Designing a nanobody against a Vibrio Cro/CI family regulator

The target is a Cro/CI family transcriptional regulator from Vibrio, or possibly one domain of it.

Target sequence: MNKLREFLNGLSPIDQSQFATDCGTTIASLRTAISKKSKLGAALCMKIEVQSHQKVTRLDLLSTTDCLAIWPNEFNRSNLELNL

The binder is a nanobody of 121 residues, numbered sequentially along the chain rather than by an antibody convention.

Starting sequence: EVQLVESGGGLVQPGGSLRLSCAASGRTSILKEYGWFRQAPGKGRELVASIPSTTTITYYPDSVEGRFTISRDNAKRMVYLQMNSLRAEDTAVYYCAATEEPNLPFTFDYWGQGTQVTVSS

The site on the target combines two mostly helical stretches. One offers hydrophobic F7, L11 and F19 along with polar D15, Q18 and D22. The other runs from M46 through V50 into a loop carrying H53, Q54 and K55. The binder's CDR2 spans both stretches, while CDR1 and CDR3 meet the second.

Every structure and binding outcome here comes from computation, with no experiment behind it. Each candidate is built from the running best and compared with it.

Candidate 1. Predicted affinity following E101→D turns out far lower. The binder's E101, in CDR3, forms a salt bridge with target K47, whereas the variant cannot be placed on the target with confidence. Aspartate keeps the charge but is one carbon shorter, so reach may be the problem.

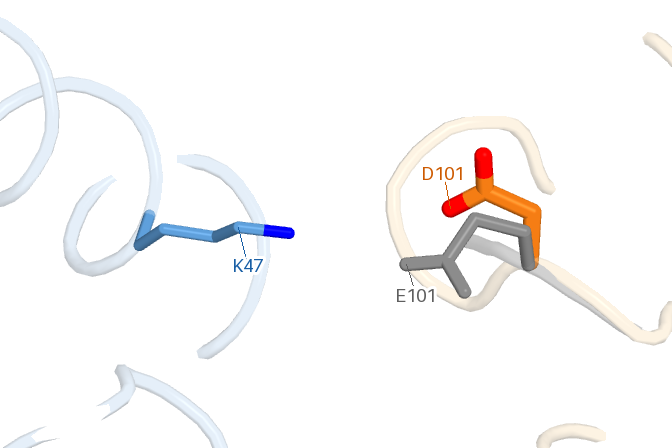
E101→D near target K47, overlaid on the earlier design's pose, with the old side chain gray, the new one orange and target residues blue. The close-ups each come from a single predicted structure, whose polar contacts are dashed; only those that persist from model to model count as bonds in the text.

Candidate 2. T56→H in the binder is expected to lower affinity for the target. T56, in CDR2, hydrogen-bonds to target D15 through both backbone and side chain. A small hydroxyl suits that carboxylate, and a bulkier ring probably cannot keep the same geometry, though the variant's pose is too uncertain to tell.

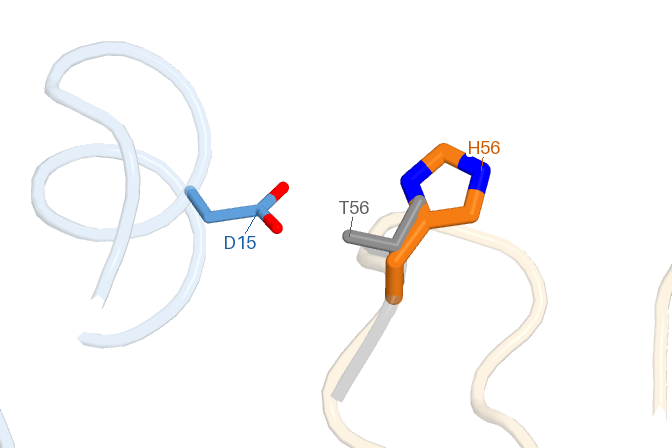
T56→H beside target D15.

Candidate 3. Together, T54→S, Y59→S and F106→V are predicted to be strongly affinity-reducing. In CDR2, T54 lies against target Q18 and hydrogen-bonds to D22, and Y59 rests on target H53. F106, in CDR3, grazes target V50, H53 and Q54. All three side chains shrink and no reliable pose emerges, but the loss cannot be assigned to any one swap.

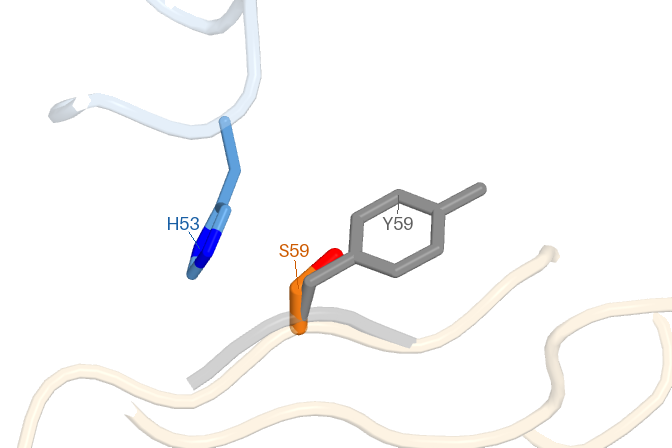
Y59→S near target H53, overlaid on the earlier design's pose.

Candidate 4. By the model's reckoning, the E33→N variant is a much weaker binder than the running best. E33, in CDR1, hydrogen-bonds to target H53. Asparagine is shorter and neutral, and may make a poorer partner for the histidine, but without a dependable pose the cause stays open.

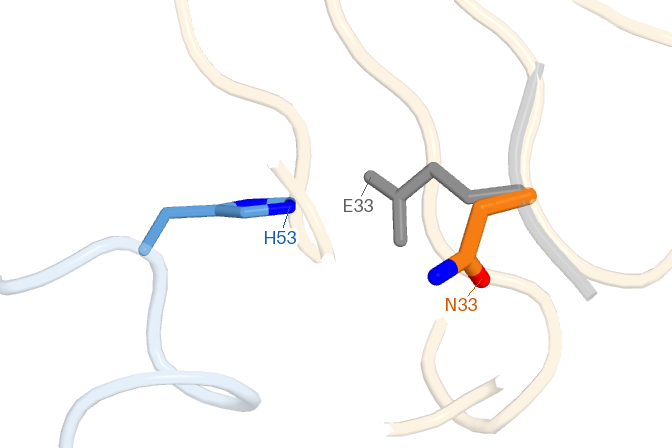
E33→N near target H53, overlaid on the earlier design's pose.

Candidate 5. Under T58→V, the modelled interface becomes much weaker. T58, in CDR2, only brushes target H53 and K55, so its contacts do little to explain why the variant finds no settled pose. Valine has threonine's shape without its hydroxyl, which suggests that this group helps organize the loop.

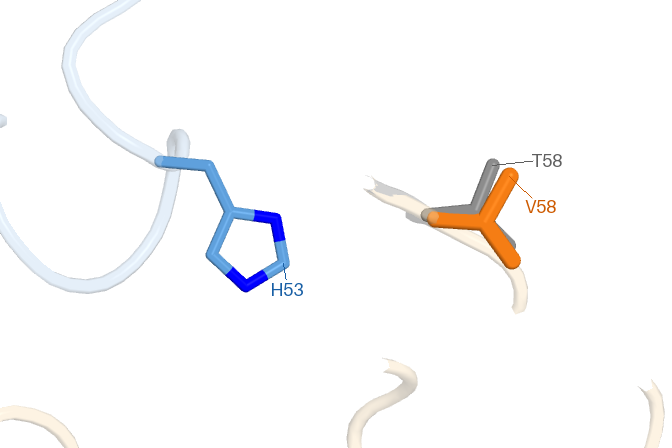
T58→V near target H53, overlaid on the earlier design's pose.

Candidate 6. Predicted affinity following N103→S turns out higher. This CDR3 position makes only glancing contact with target V50 before and after, so no new interaction accounts for the gain. The smaller side chain may let the loop sit more comfortably. S103 joins the running best.

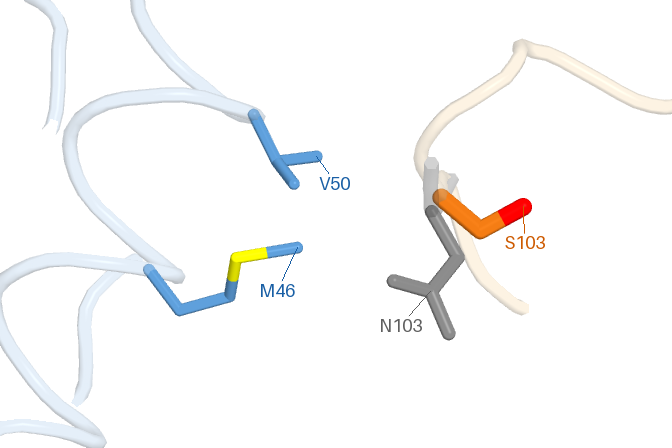
N103→S with target M46 and V50.

Candidate 7. T54→R in the binder is expected to lower affinity for the target. Arginine keeps the packing against target Q18 and replaces the hydrogen bond to D22 with a salt bridge. That looks attractive, but ordering a long side chain and stripping water from two charges may cost more than the pairing returns in this setting. T54 stays.

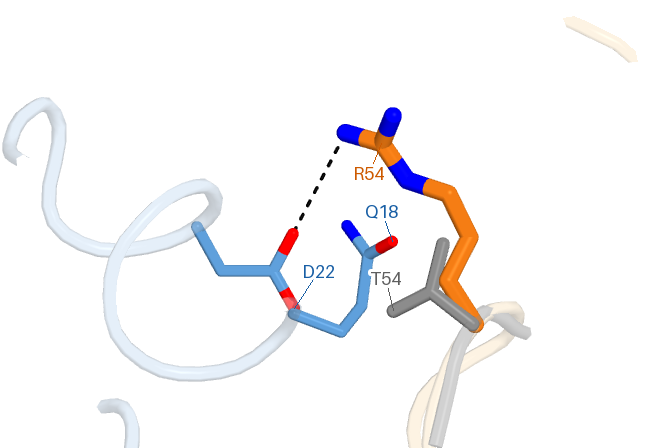
T54→R with target Q18 and D22.

Candidate 8. The combination of S50→T, T54→E and F106→Q is predicted to be strongly affinity-reducing. The binder's S50, in CDR2, skims target H53, T54 meets Q18 and D22, and F106 now lies against V50 and H53. The variant has no trustworthy pose. Placing an acid beside target D22 and removing an aromatic ring are both plausible liabilities, but their effects are not separated.

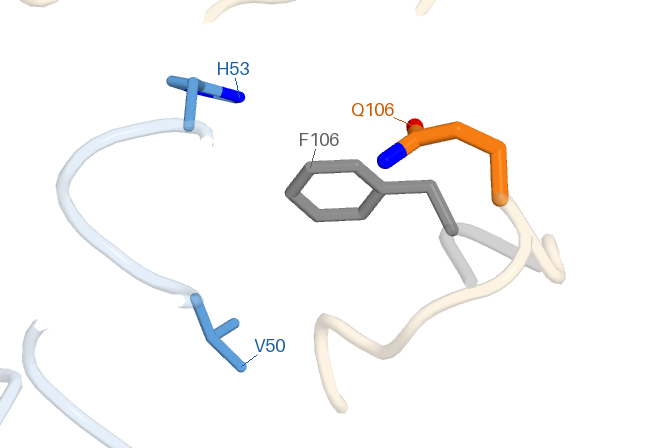
F106→Q near target V50 and H53, overlaid on the earlier design's pose.

Candidate 9. By the model's reckoning, the variant with E33→D, P52→L and T54→R is a stronger binder than the running best. D33 keeps the hydrogen bond to target H53, and R54 again meets Q18 and pairs with D22. In CDR2, P52 has no consistent contact in the running best, whereas leucine settles against target Q51 and H53. The binder's I57, already against target F7, L11 and F19, adds contacts with S52 and H53. Since R54 alone was unfavorable, the gain presumably needs one or both companion swaps. All three are carried forward.

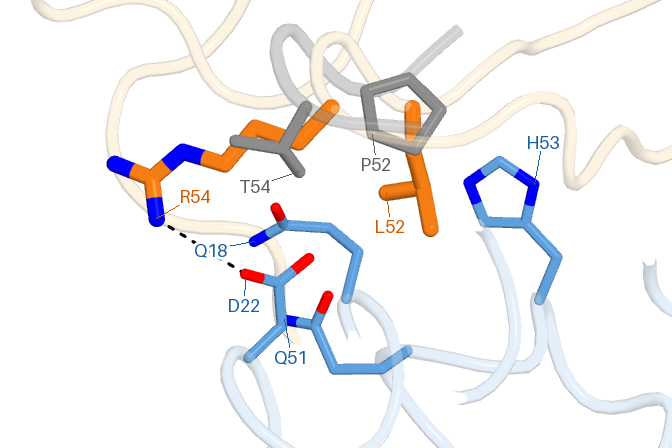
T54→R and P52→L with target Q18, D22, Q51 and H53.

Candidate 10. Under P105→D, the modelled interface becomes stronger. Neither residue at this CDR3 position touches the target consistently, but its neighbors change: L104 gains a backbone hydrogen bond to target Q54, and F106 eases away from H53. Removing proline's ring may free the backbone to make that bond. D105 is kept.

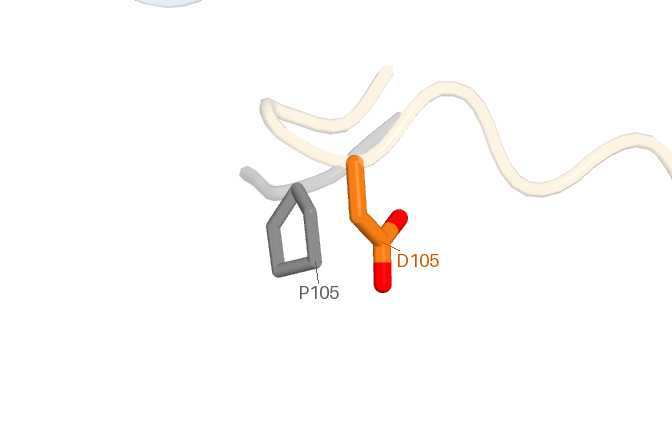
P105→D, with no target residue near enough to draw.

Candidate 11. Predicted affinity following S53→A turns out essentially unchanged. The binder's position 53, in CDR2, has no lasting contact with the target as either serine or alanine, so the hydroxyl seems dispensable. The running best retains S53.

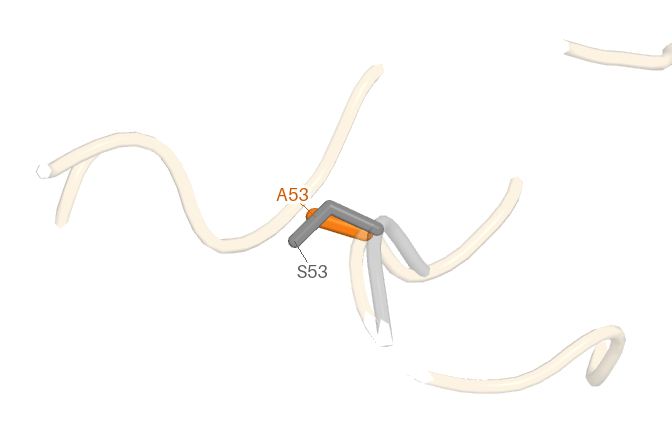
S53→A, with no target residue in drawing range.

Candidate 12. T58→Y in the binder is expected to lower affinity sharply. In the running best, T58 now makes a backbone hydrogen bond to target K55. Tyrosine loses it, merely grazing H53 and K55, and the bond from binder L104 to target Q54 also disappears. Together with the valine result, this suggests that the position needs both small size and a hydroxyl.

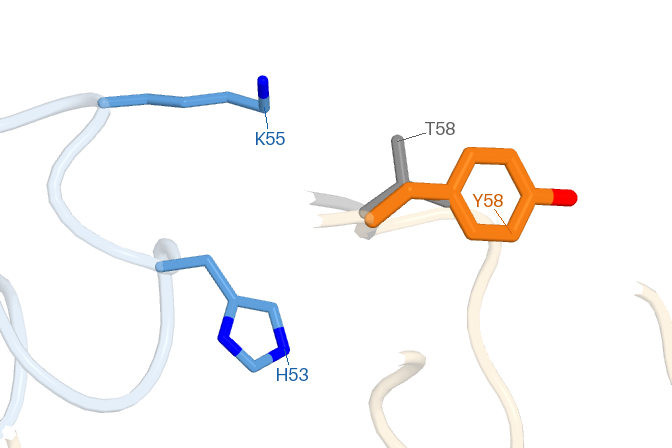
T58→Y with target H53 and K55.

Candidate 13. Taken together, L52→K, T55→S and S103→T are predicted to be strongly affinity-reducing. K52 stays against target H53 and trades packing on Q51 for a hydrogen bond. T55, in CDR2, touches target D15 and Q18, but serine reaches only D15. Position 103 still just brushes V50. Elsewhere, binder D33 loses its bond to H53, R54 its salt bridge with D22, and I57 its contact with S52. The disturbance is widespread, and no single swap can be blamed.

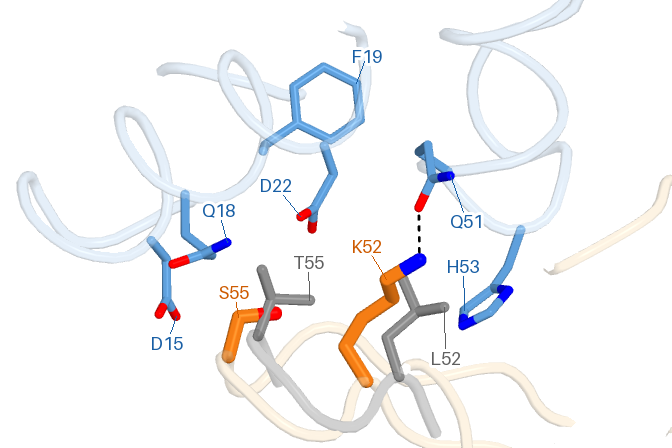
L52→K and T55→S with target D15, Q18, F19, D22, Q51 and H53.

Candidate 14. By the model's reckoning, the L52→W variant is a far weaker binder than the running best. Leucine fits against target Q51 and H53, while the tryptophan variant yields no convincing pose. The space probably cannot hold so large and rigid a ring.

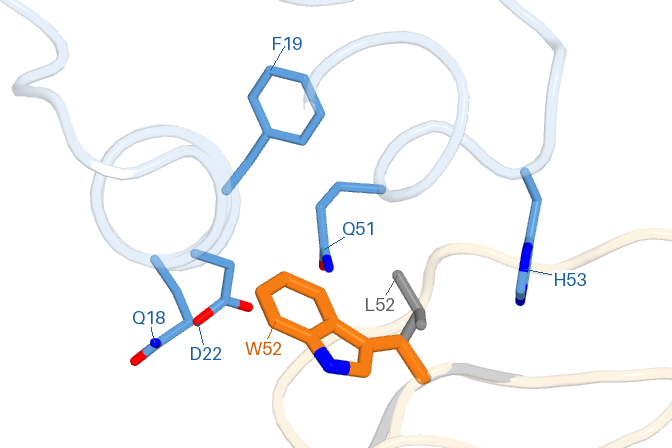
L52→W near target Q18, F19, D22, Q51 and H53, overlaid on the earlier design's pose.

Candidate 15. Under L104→V, the modelled interface is neither appreciably stronger nor weaker. L104, in CDR3, covers target M46, E49, V50 and Q54. Valine keeps the packing on E49 and V50 and the backbone bond to Q54, though binder T55 loses contact with target D15. The retained interactions may be the ones that matter most. L104 stays.

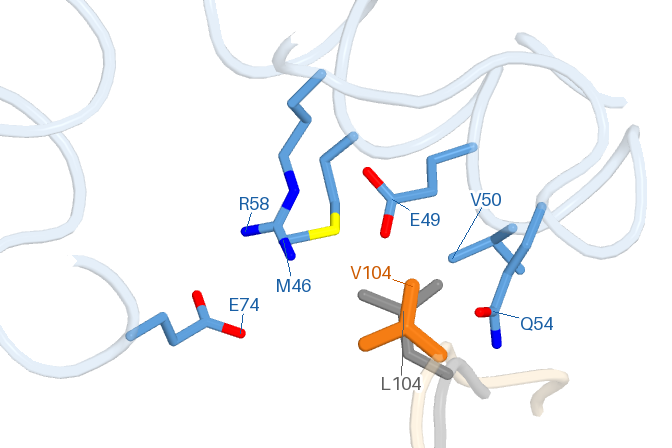
L104→V with target M46, E49, V50, Q54, R58 and E74.

Candidate 16. Predicted affinity following D33→S turns out about the same. Serine gives up the hydrogen bond to target H53, but binder S50 now packs against that histidine, perhaps compensating. An acid at position 33 is therefore not essential in this background, which cautions against explaining the asparagine result by charge alone. D33 remains.

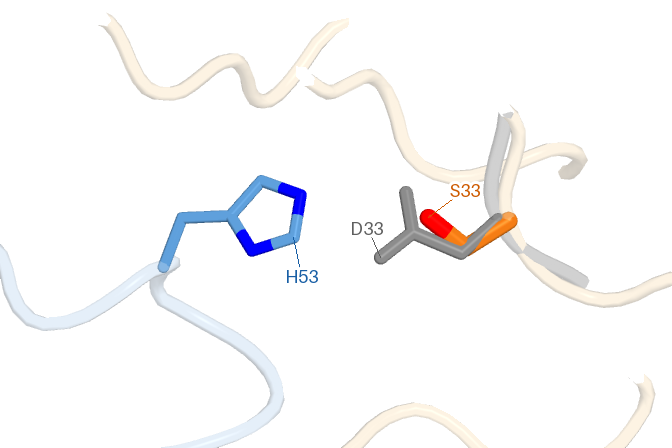
D33→S beside target H53.

Candidate 17. F106→V in the binder is expected to lower affinity greatly. Phenylalanine here only grazes target H53 and Q54, yet with valine the complex has no credible pose. Such light contact does not explain the loss, and the ring may instead support the shape of CDR3.

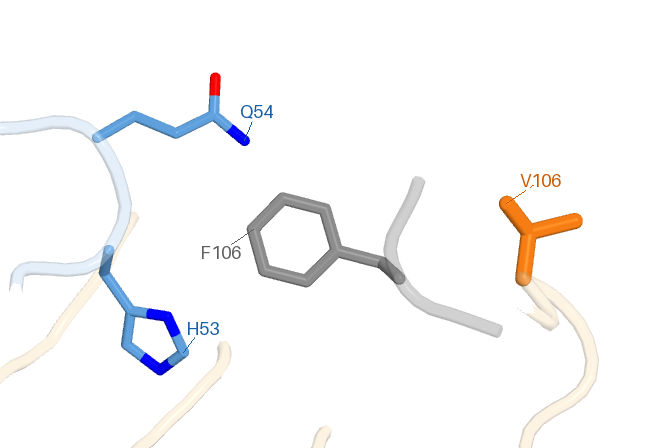
F106→V near target H53 and Q54, overlaid on the earlier design's pose.

Candidate 18. The prediction for F106→L is that it is strongly affinity-reducing. Leucine is closer to phenylalanine in size, but it keeps no regular contact with the target, losing even the light touch on H53 and Q54. Hydrophobicity alone seems insufficient, and the flat aromatic shape may be what counts.

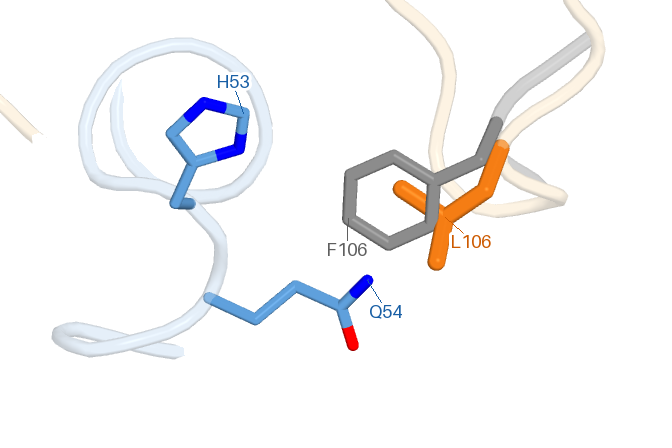
F106→L with target H53 and Q54.

The overall best is candidate 10, which carries E33→D, P52→L, T54→R, N103→S and P105→D. It has a confidently modelled interface and is predicted to bind far better than the starting design.

Final sequence: EVQLVESGGGLVQPGGSLRLSCAASGRTSILKDYGWFRQAPGKGRELVASILSRTTITYYPDSVEGRFTISRDNAKRMVYLQMNSLRAEDTAVYYCAATEEPSLDFTFDYWGQGTQVTVSS

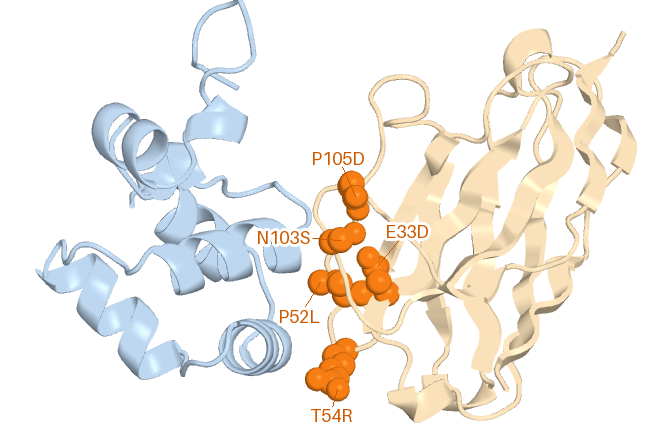
The final complex, with the target pale blue, the binder pale orange and side chains that differ from the start as orange spheres.

The predictions favor a binder that surrounds target H53, here with hydrogen bonds from D33 and S50 and packing from L52, I57 and Y59. CDR2 carries most of the interface. Hydrophobic I57 covers target F7, L11 and F19, while small threonines at 55, 56 and 58 meet target D15, Q18 and K55. A medium aliphatic side chain suits position 52, and arginine at 54, facing target D22, is favored only as introduced alongside D33 and L52.

In CDR3, the predictions favor leucine or valine at 104 against target E49 and V50, with a backbone bond to Q54. They also prefer serine to asparagine at 103 and aspartate to proline at 105, and keep glutamate at 101 and phenylalanine at 106. They argue against large rings at 52, 56 and 58, valine at 58, asparagine at 33, a shorter acid at 101, and aliphatic replacements for F106, however little that residue appears to touch the target.